# Mutating a minibinder against a phage tail assembly protein

The target, a phage tail assembly protein: MIFNREFEFTLPRGFIDSQGKVHRKGLMRLATAADEVVPMRDFRAQQNPAYLPVLVLARVIVRLGELPEINAGVIENLFTADMAFLQDMYRRINEMAGEPVVNGVCPQCGCHHRIPLDFNDLKTFS

The starting minibinder, 74 residues long: RRRADFVLRMMRNYLRFLANVLRAEARGEDSEDARFLREFFGVDDDGTFREKLRAQYRNARDQYRAFERRYDRD

The two are predicted to dock like this:
């Protein structure tokens, strides 16, 4: 792997921390095989596979607002709309490529007028 | 439905990953994925590794089928 590609996002609702501050903007990186293999052994995921998204997202979210740490506790306490958004983003950025979408240009199709740096702009792409 | 699709995709990816390592081991190939799994399982012995890998594949397959059945019934 040559690049650690990161994609900006803005959560629909945002994570509300213990001080009441709302954290909406963040970064997600492309997943590696380890990001999907390691969670499979987690006791919580073994008891309930529906916990897998929490564990996978906690690994690939590099930044969320000003939070000092992104762990499973943060992810499991997201609003359902935020969780759905992140799952959709994860699927789209990792399915589109063996190679990630480069800012402004899709390397696989080459014909998009707007491939936003911010994943939220892809919503208008449907 | 989207949450179940995400989980099912993750489980399928895991099965594919394990199957690929199993095939490489059967051919005697050295692979980075096998080295990762040996470390992850905490196993150095080839016979024990392959036995554990097969067991993991069967268990993961059974979990996938059970989850898929529950999802399809809803």
């Amino acid at each position: 792997m040559i690049f650690n590609r990161e994609f900006e996002f803005t959560l629909p609702r945002g994570f509300i921390d213990s001080q009441g501050k709302v954290h909406r903007k963040g970064l997600m990186r492309l997943a590696t095989a380890a990001d999907e293999v390691v969670p499979m052994r987690d006791f919580r995921a073994q008891q309930n596979p529906a916990y897998l998204p929490v564990l996978v997202l906690a690994r690939v979210i590099v930044r969320l607002g000003e939070l000092p740490e992104i762990n499973a506790g943060v992810i499991e306490n997201l609003f359902t709309a935020d969780m759905a958004f992140l799952q959709d983003m994860y699927r789209r950025i990792n399915e589109m490529a063996g190679e990630p979408v480069v800012n402004g240009v899709c390397p696989q199709c080459g014909c998009h007028h707007r491939i936003p740096l911010d994943f939220n702009d892809l919503k208008t792409f449907s | 439905r989207r949450r179940a699709d995400f989980v099912l995709r993750m489980m399928r990816n895991y099965l594919r990953f394990l199957a690929n390592v199993l095939r490489a081991e059967a051919r005697g190939e050295d692979s980075e994925d096998a080295r990762f799994l040996r470390e992850f399982f905490g196993v150095d012995d080839d016979g024990t590794f392959r036995e554990k890998l097969r067991a993991q594949y069967r268990n993961a397959r059974d979990q996938y089928r059970a989850f898929e059945r529950r999802y399809d019934r809803d």

The site lay on the target's helices. It combined nonpolar side chains, including Val37, Met40, Pro49, Pro53 and Tyr90, with polar and charged ones such as Glu36, Arg41, Gln87, Arg91 and Glu95. The binder laid helix 1 across this surface, with helix 2 beside target Val37 and helix 3 near target Pro49.

All structures and binding effects here were computed from models of the complex, not measured. Each design was compared with the parent sequence, meaning the best one found up to that point.

## The hydrophobic face of helix 1

The first design carried Tyr14→Leu, replacing a helix 1 ring that rested against target Val37 and Met40. It ranked far worse and was dropped. The binder could no longer be placed reliably, so there were no new contacts to interpret. Leucine is hydrophobic too, but it probably lacked the reach and broad face needed to cover those two residues.

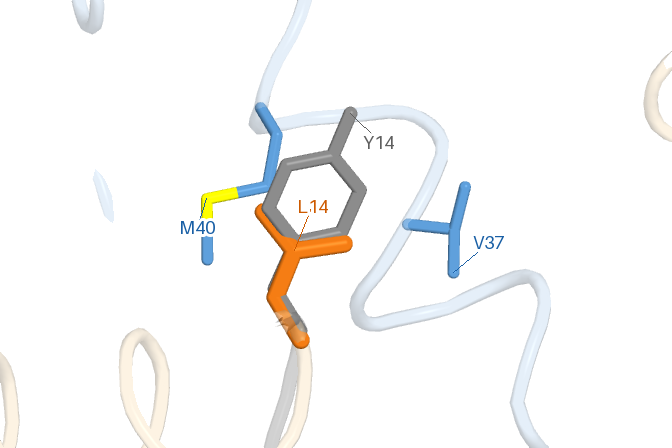
Tyr14→Leu overlaid on the parent pose near target Val37 and Met40, with the old side chain gray, the new one orange and target residues blue. In every panel, a dashed line is a polar contact in that particular model; only those that persist from model to model count as bonds in the text.

Val7→Leu enlarged a helix 1 side chain that sat against target Pro49 and Pro53. Predicted affinity decreased sharply, and valine stayed. No dependable binding mode emerged. Proline rings make a rigid surface, and there may have been little room for even one extra carbon.

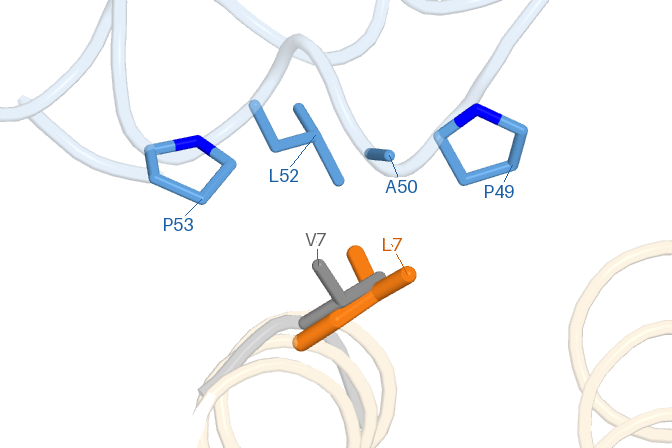
Val7→Leu overlaid on the parent pose, with target Pro49, Ala50, Leu52 and Pro53.

The next design combined Val7→Lys, at the same proline contact, with Phe41→Tyr in helix 2, where the phenylalanine only grazed target Arg41. This pair also ranked far worse, leaving the binder's placement uncertain. A long, charged lysine would plausibly suit the prolines no better than leucine did, although its effect could not be separated from the tyrosine's.

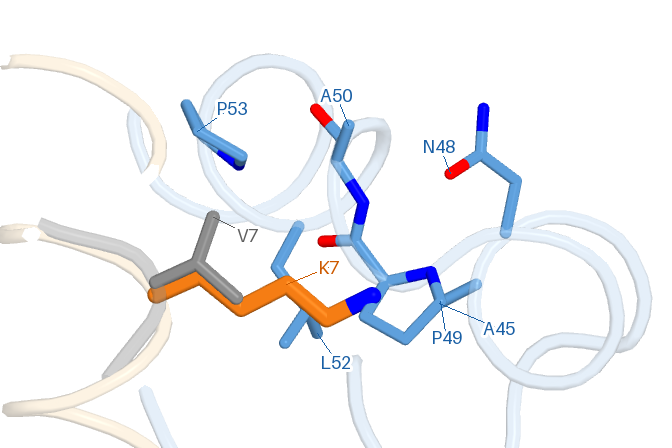
Val7→Lys superimposed on the parent pose, near target residues including Pro49 and Pro53.

Phe6→Asn exchanged a helix 1 ring that lay against target Pro53, Gln87 and Tyr90 for a small amide. The modelled interface deteriorated, so the parent sequence was retained. The resulting pose was too uncertain to read, but asparagine presumably could not replace the nonpolar surface that had bridged the target's proline and tyrosine.

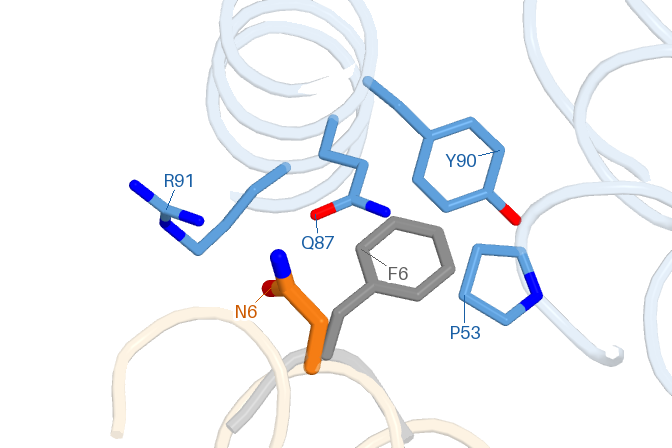
Phe6→Asn overlaid on the parent pose, with target Pro53, Gln87, Tyr90 and Arg91.

## Around target Arg41, Gln46 and Arg91

Phe40→Ala and Phe41→Leu were made together in helix 2. Binder Phe40 had covered target Val37, Val38 and Arg41, while Phe41 only brushed that arginine. The design ranked about the same and was not carried forward. Both new residues made only marginal contact with Arg41, but binder Met11, Ala19 and Arg23 picked up target Met40, Leu122 and Phe125, respectively. Those gains may have offset the lost packing.

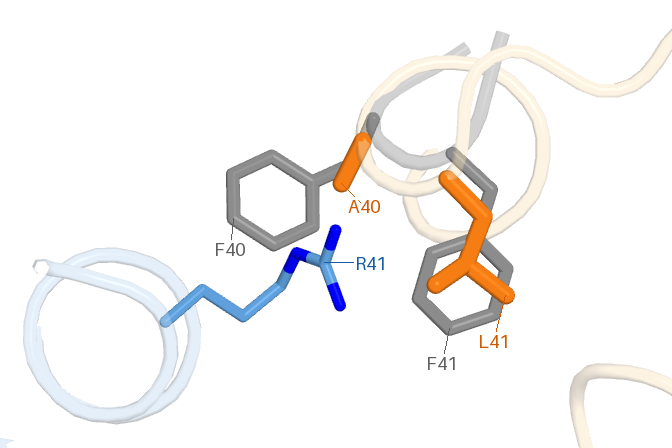
Phe40→Ala and Phe41→Leu beside target Arg41, with the parent binder overlaid on the new pose.

In helix 3, Gln63→Tyr changed a residue that scarcely reached target Gln46. Predicted affinity fell steeply, and the mutation was discarded. There was no trustworthy pose, and the slight original contact did not explain so large a loss.

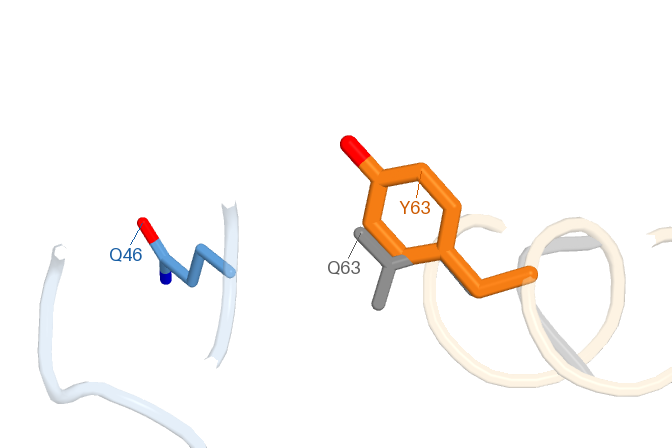
Gln63→Tyr superimposed on the parent pose beside target Gln46.

Arg9→Ser shortened a helix 1 residue that formed a salt bridge with target Glu95 while lying against the like-charged target Arg91. The ranking was essentially unchanged, and the parent sequence stood. Serine made no lasting target contact and the binder shifted: its Met10 traded target Glu36 for Leu52, while its Leu15 and Arg54 reached target Phe119 and Ser126. Perhaps the arginine's attraction and repulsion had roughly cancelled, making it cheap to remove.

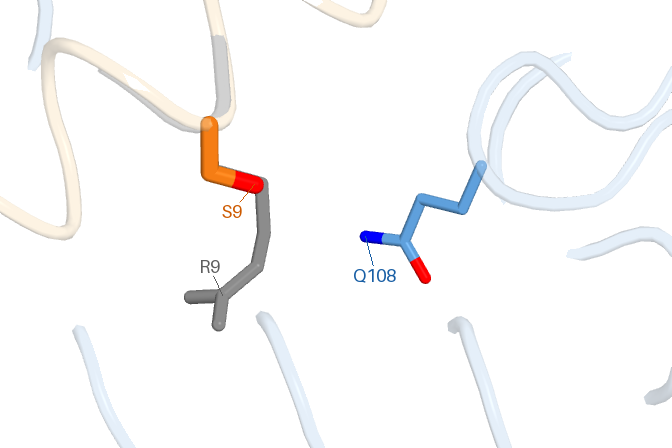
Arg9→Ser with target Gln108, the parent binder overlaid on the new pose.

Phe6→Tyr came paired with Phe67→Ser. The first added a hydroxyl to the ring facing target Pro53, Gln87 and Tyr90, and the second removed a helix 3 ring from target Pro49. The modelled interface deteriorated badly, and neither mutation was kept. The binder had no reliable placement. Burying a hydroxyl, uncovering the proline, or both could have been responsible.

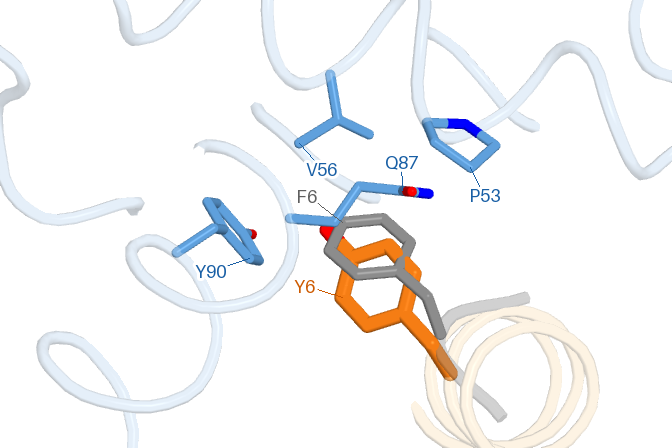
Phe6→Tyr with target Pro53, Val56, Gln87 and Tyr90.

Arg9→Tyr put a neutral aromatic in place of the arginine that contacted target Arg91 and Glu95. Predicted affinity increased greatly, and this design became the parent sequence. The tyrosine settled against target Tyr90 and Arg91. It probably both relieved the charge repulsion and supplied a flat surface for those side chains to lie on. Serine had also removed the charge without any net gain, which suggested that the ring mattered.

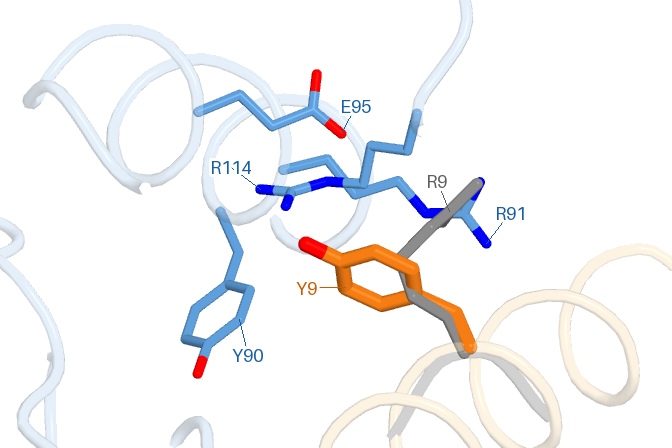
Arg9→Tyr with target Tyr90, Arg91 and Glu95, the parent binder overlaid on the new pose.

Phe40→Tyr added a hydroxyl to the helix 2 ring covering target Val37, Val38 and Arg41. The design ranked level with its parent, so phenylalanine remained. Tyrosine kept the same partners, and binder Gln56 gained a hydrogen bond to target Arg41. The position seemed to have room for the hydroxyl but little use for it.

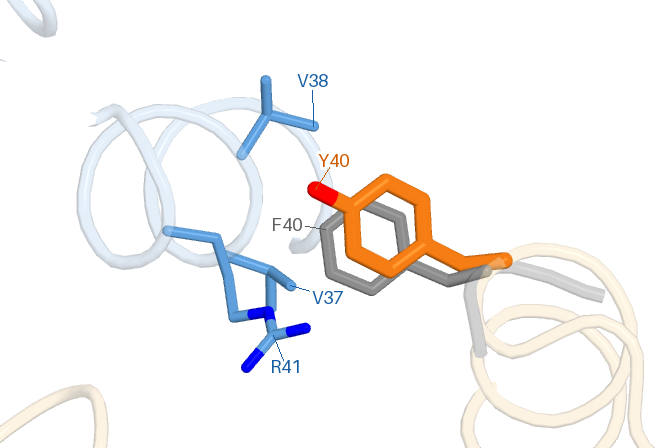
Phe40→Tyr with target Val37, Val38 and Arg41.

Arg3→Thr and Gln63→Arg altered two lightly engaged residues. Arg3 in helix 1 had skimmed target Thr80 and Gln87, and Gln63 had just reached target Gln46. The modelled interface improved, and both mutations joined Tyr9 in the parent sequence. Thr3 made glancing contacts with target Ala50, Pro53 and Gln87, while Arg63 hydrogen-bonded to the backbone of target Ala45 and Gln46. A flexible arginine can offer several donors to backbone carbonyls, which may be why it fitted where the stiffer tyrosine had not. Neither mutation was tried alone, however, so the gain belonged to the pair.

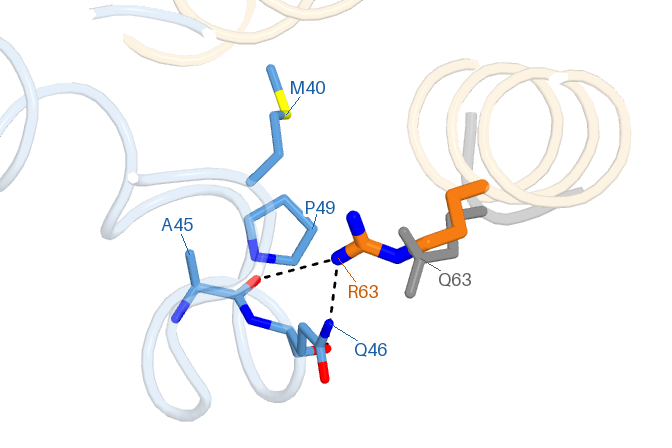
Gln63→Arg with target Met40, Ala45, Gln46 and Pro49.

## Target Glu36 and the Ala84–Glu95 stretch

Tyr9→Arg restored the original residue in this new background, where the tyrosine contacted target Tyr90, Arg91 and Glu95 and hydrogen-bonded to the glutamate. It ranked far worse and was set aside. Arginine regained the Glu95 salt bridge but again sat close to Arg91. The binder moved, its Phe6 losing target Arg91 as its Thr3, Met10 and Leu22 met target Ala50, Glu36 and Leu122. Apparently neither these contacts nor the salt bridge made up for the ring.

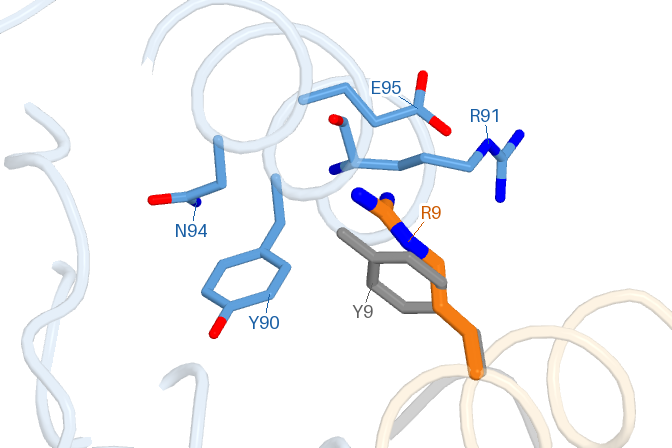
Tyr9→Arg with target Tyr90, Arg91, Asn94 and Glu95.

Another design took the same ring away through Tyr9→Arg and added Arg61→Leu, at a helix 3 position with no persistent target contact. Predicted affinity decreased, and the parent sequence held. Arg9 lay against target Arg91 and paired with Glu95, while Leu61 stayed out of the interface. In the shifted pose, binder Phe6 lost target Arg91, and binder Met10 moved from target Leu52 and Val56 to Glu36 and Tyr90. The missing tyrosine was the likely cost, though the contacts did not clearly explain the milder drop.

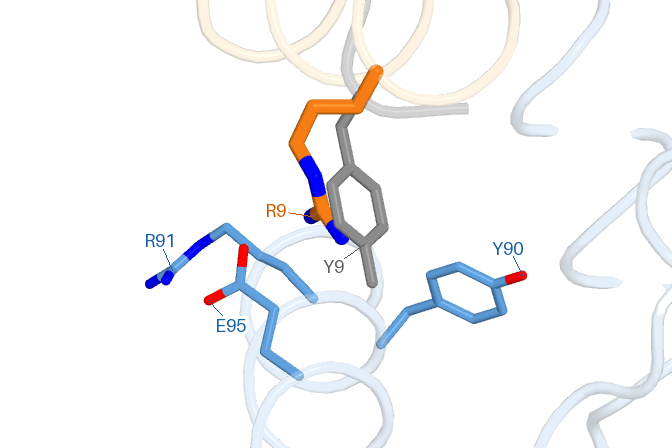
Tyr9→Arg with target Tyr90, Arg91 and Glu95.

Asn13→Arg placed a positive charge at a helix 1 position where the asparagine hydrogen-bonded to target Glu36. Predicted affinity stayed about the same, and asparagine was retained. Arginine formed a salt bridge with Glu36, binder Met10 gained target Glu36 and Tyr90, and binder Gln56 bonded to target Arg41. The cost of ordering and desolvating a long, charged side chain may have absorbed the benefit.

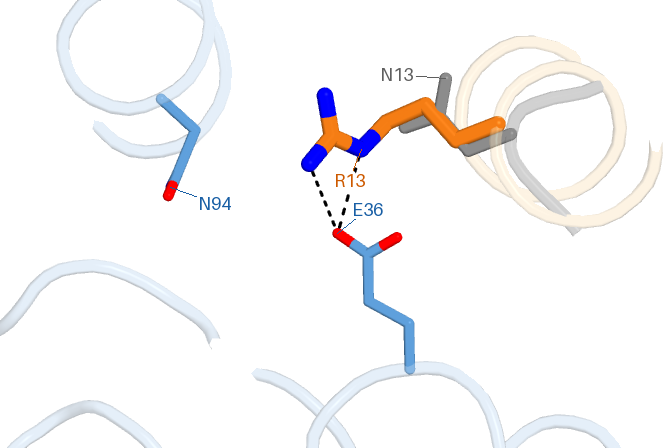
Asn13→Arg with target Glu36 and Asn94.

Tyr9→Arg was next combined with Phe41→Leu, replacing both the ring beside target Tyr90 and the one grazing target Arg41. This design ranked worse and was not kept. Leu41 made fuller contact with target Arg41, but Arg9 hardly reached target Glu95. The binder shifted again, its Phe6 leaving target Arg91 and its Met10 leaving target Leu52 and Val56. The recurring pattern suggested that Tyr9 helped seat the neighbouring part of helix 1.

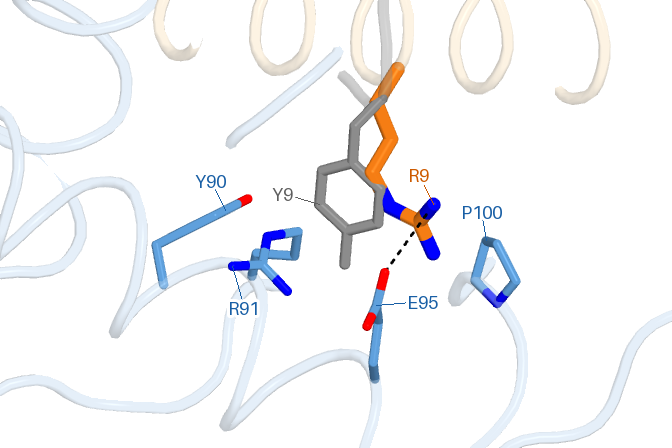
Tyr9→Arg with target Tyr90, Arg91, Glu95 and Pro100.

Asn13→Met put a nonpolar chain in place of the helix 1 amide that hydrogen-bonded to target Glu36. The modelled interface deteriorated, and the mutation was dropped. Methionine only brushed the glutamate. Unlike asparagine or arginine, it cannot donate a side-chain hydrogen bond, so it was probably a poor neighbour for the carboxylate.

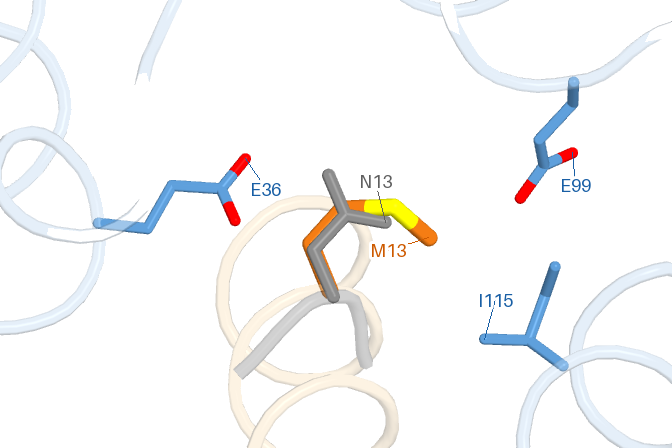
Asn13→Met with target Glu36, Glu99 and Ile115.

Arg1→Met changed the binder's N-terminal loop residue, which had no stable contact with the target. The design ranked better and was adopted. Met1 made a backbone-to-backbone hydrogen bond with target Ala84 and a backbone hydrogen bond to Gln87, and it lay along Gln87, Asp88 and Arg91. As the pose adjusted, binder Met10 gained target Glu36 and Tyr90, and binder Gln56 bonded to target Arg41. Binder Phe6 lost target Arg91, and binder Asn13 lost its bond to Glu36. As at position 9, an uncharged side chain may have approached Arg91 more easily than an arginine could.

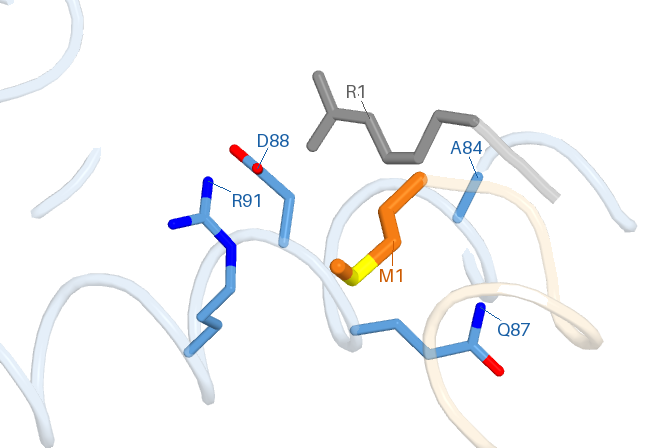
Arg1→Met with target Ala84, Gln87, Asp88 and Arg91.

## The interface as a whole

The best design carried Arg1→Met, Arg3→Thr, Arg9→Tyr and Gln63→Arg. It ranked far better than the starting binder, and its interface was predicted with confidence.

Its sequence: MRTADFVLYMMRNYLRFLANVLRAEARGEDSEDARFLREFFGVDDDGTFREKLRAQYRNARDRYRAFERRYDRD

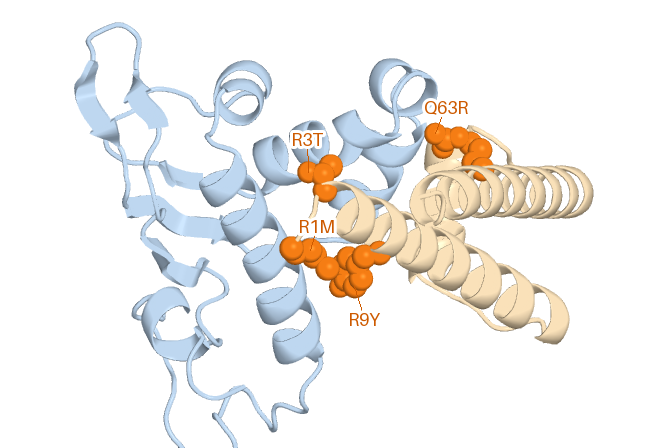
The final complex, with the target pale blue, the binder pale orange and the mutated side chains as orange spheres.

The predictions favored a closely fitted hydrophobic face on binder helix 1: phenylalanine at 6, a compact valine at 7 and tyrosine at 14. Binder Met10, Met11, Phe17, Phe36 and Phe67 extended that surface, although none was mutated alone. Position 40 was more forgiving.

Near target Arg91, the models preferred uncharged side chains large enough to pack, above all tyrosine at binder position 9 and also methionine at 1. Threonine at 3 and arginine at 63 were favored as a pair, ending up hydrogen-bonded to target Gln87 and the Ala45 backbone. Position 13 did best with a polar donor, even though its bond to target Glu36 was absent from the final model.

The choices predicted to weaken binding were longer side chains at 7, asparagine at 6, leucine at 14, methionine at 13, tyrosine at 63, and arginine in place of Tyr9, even where it offered a salt bridge.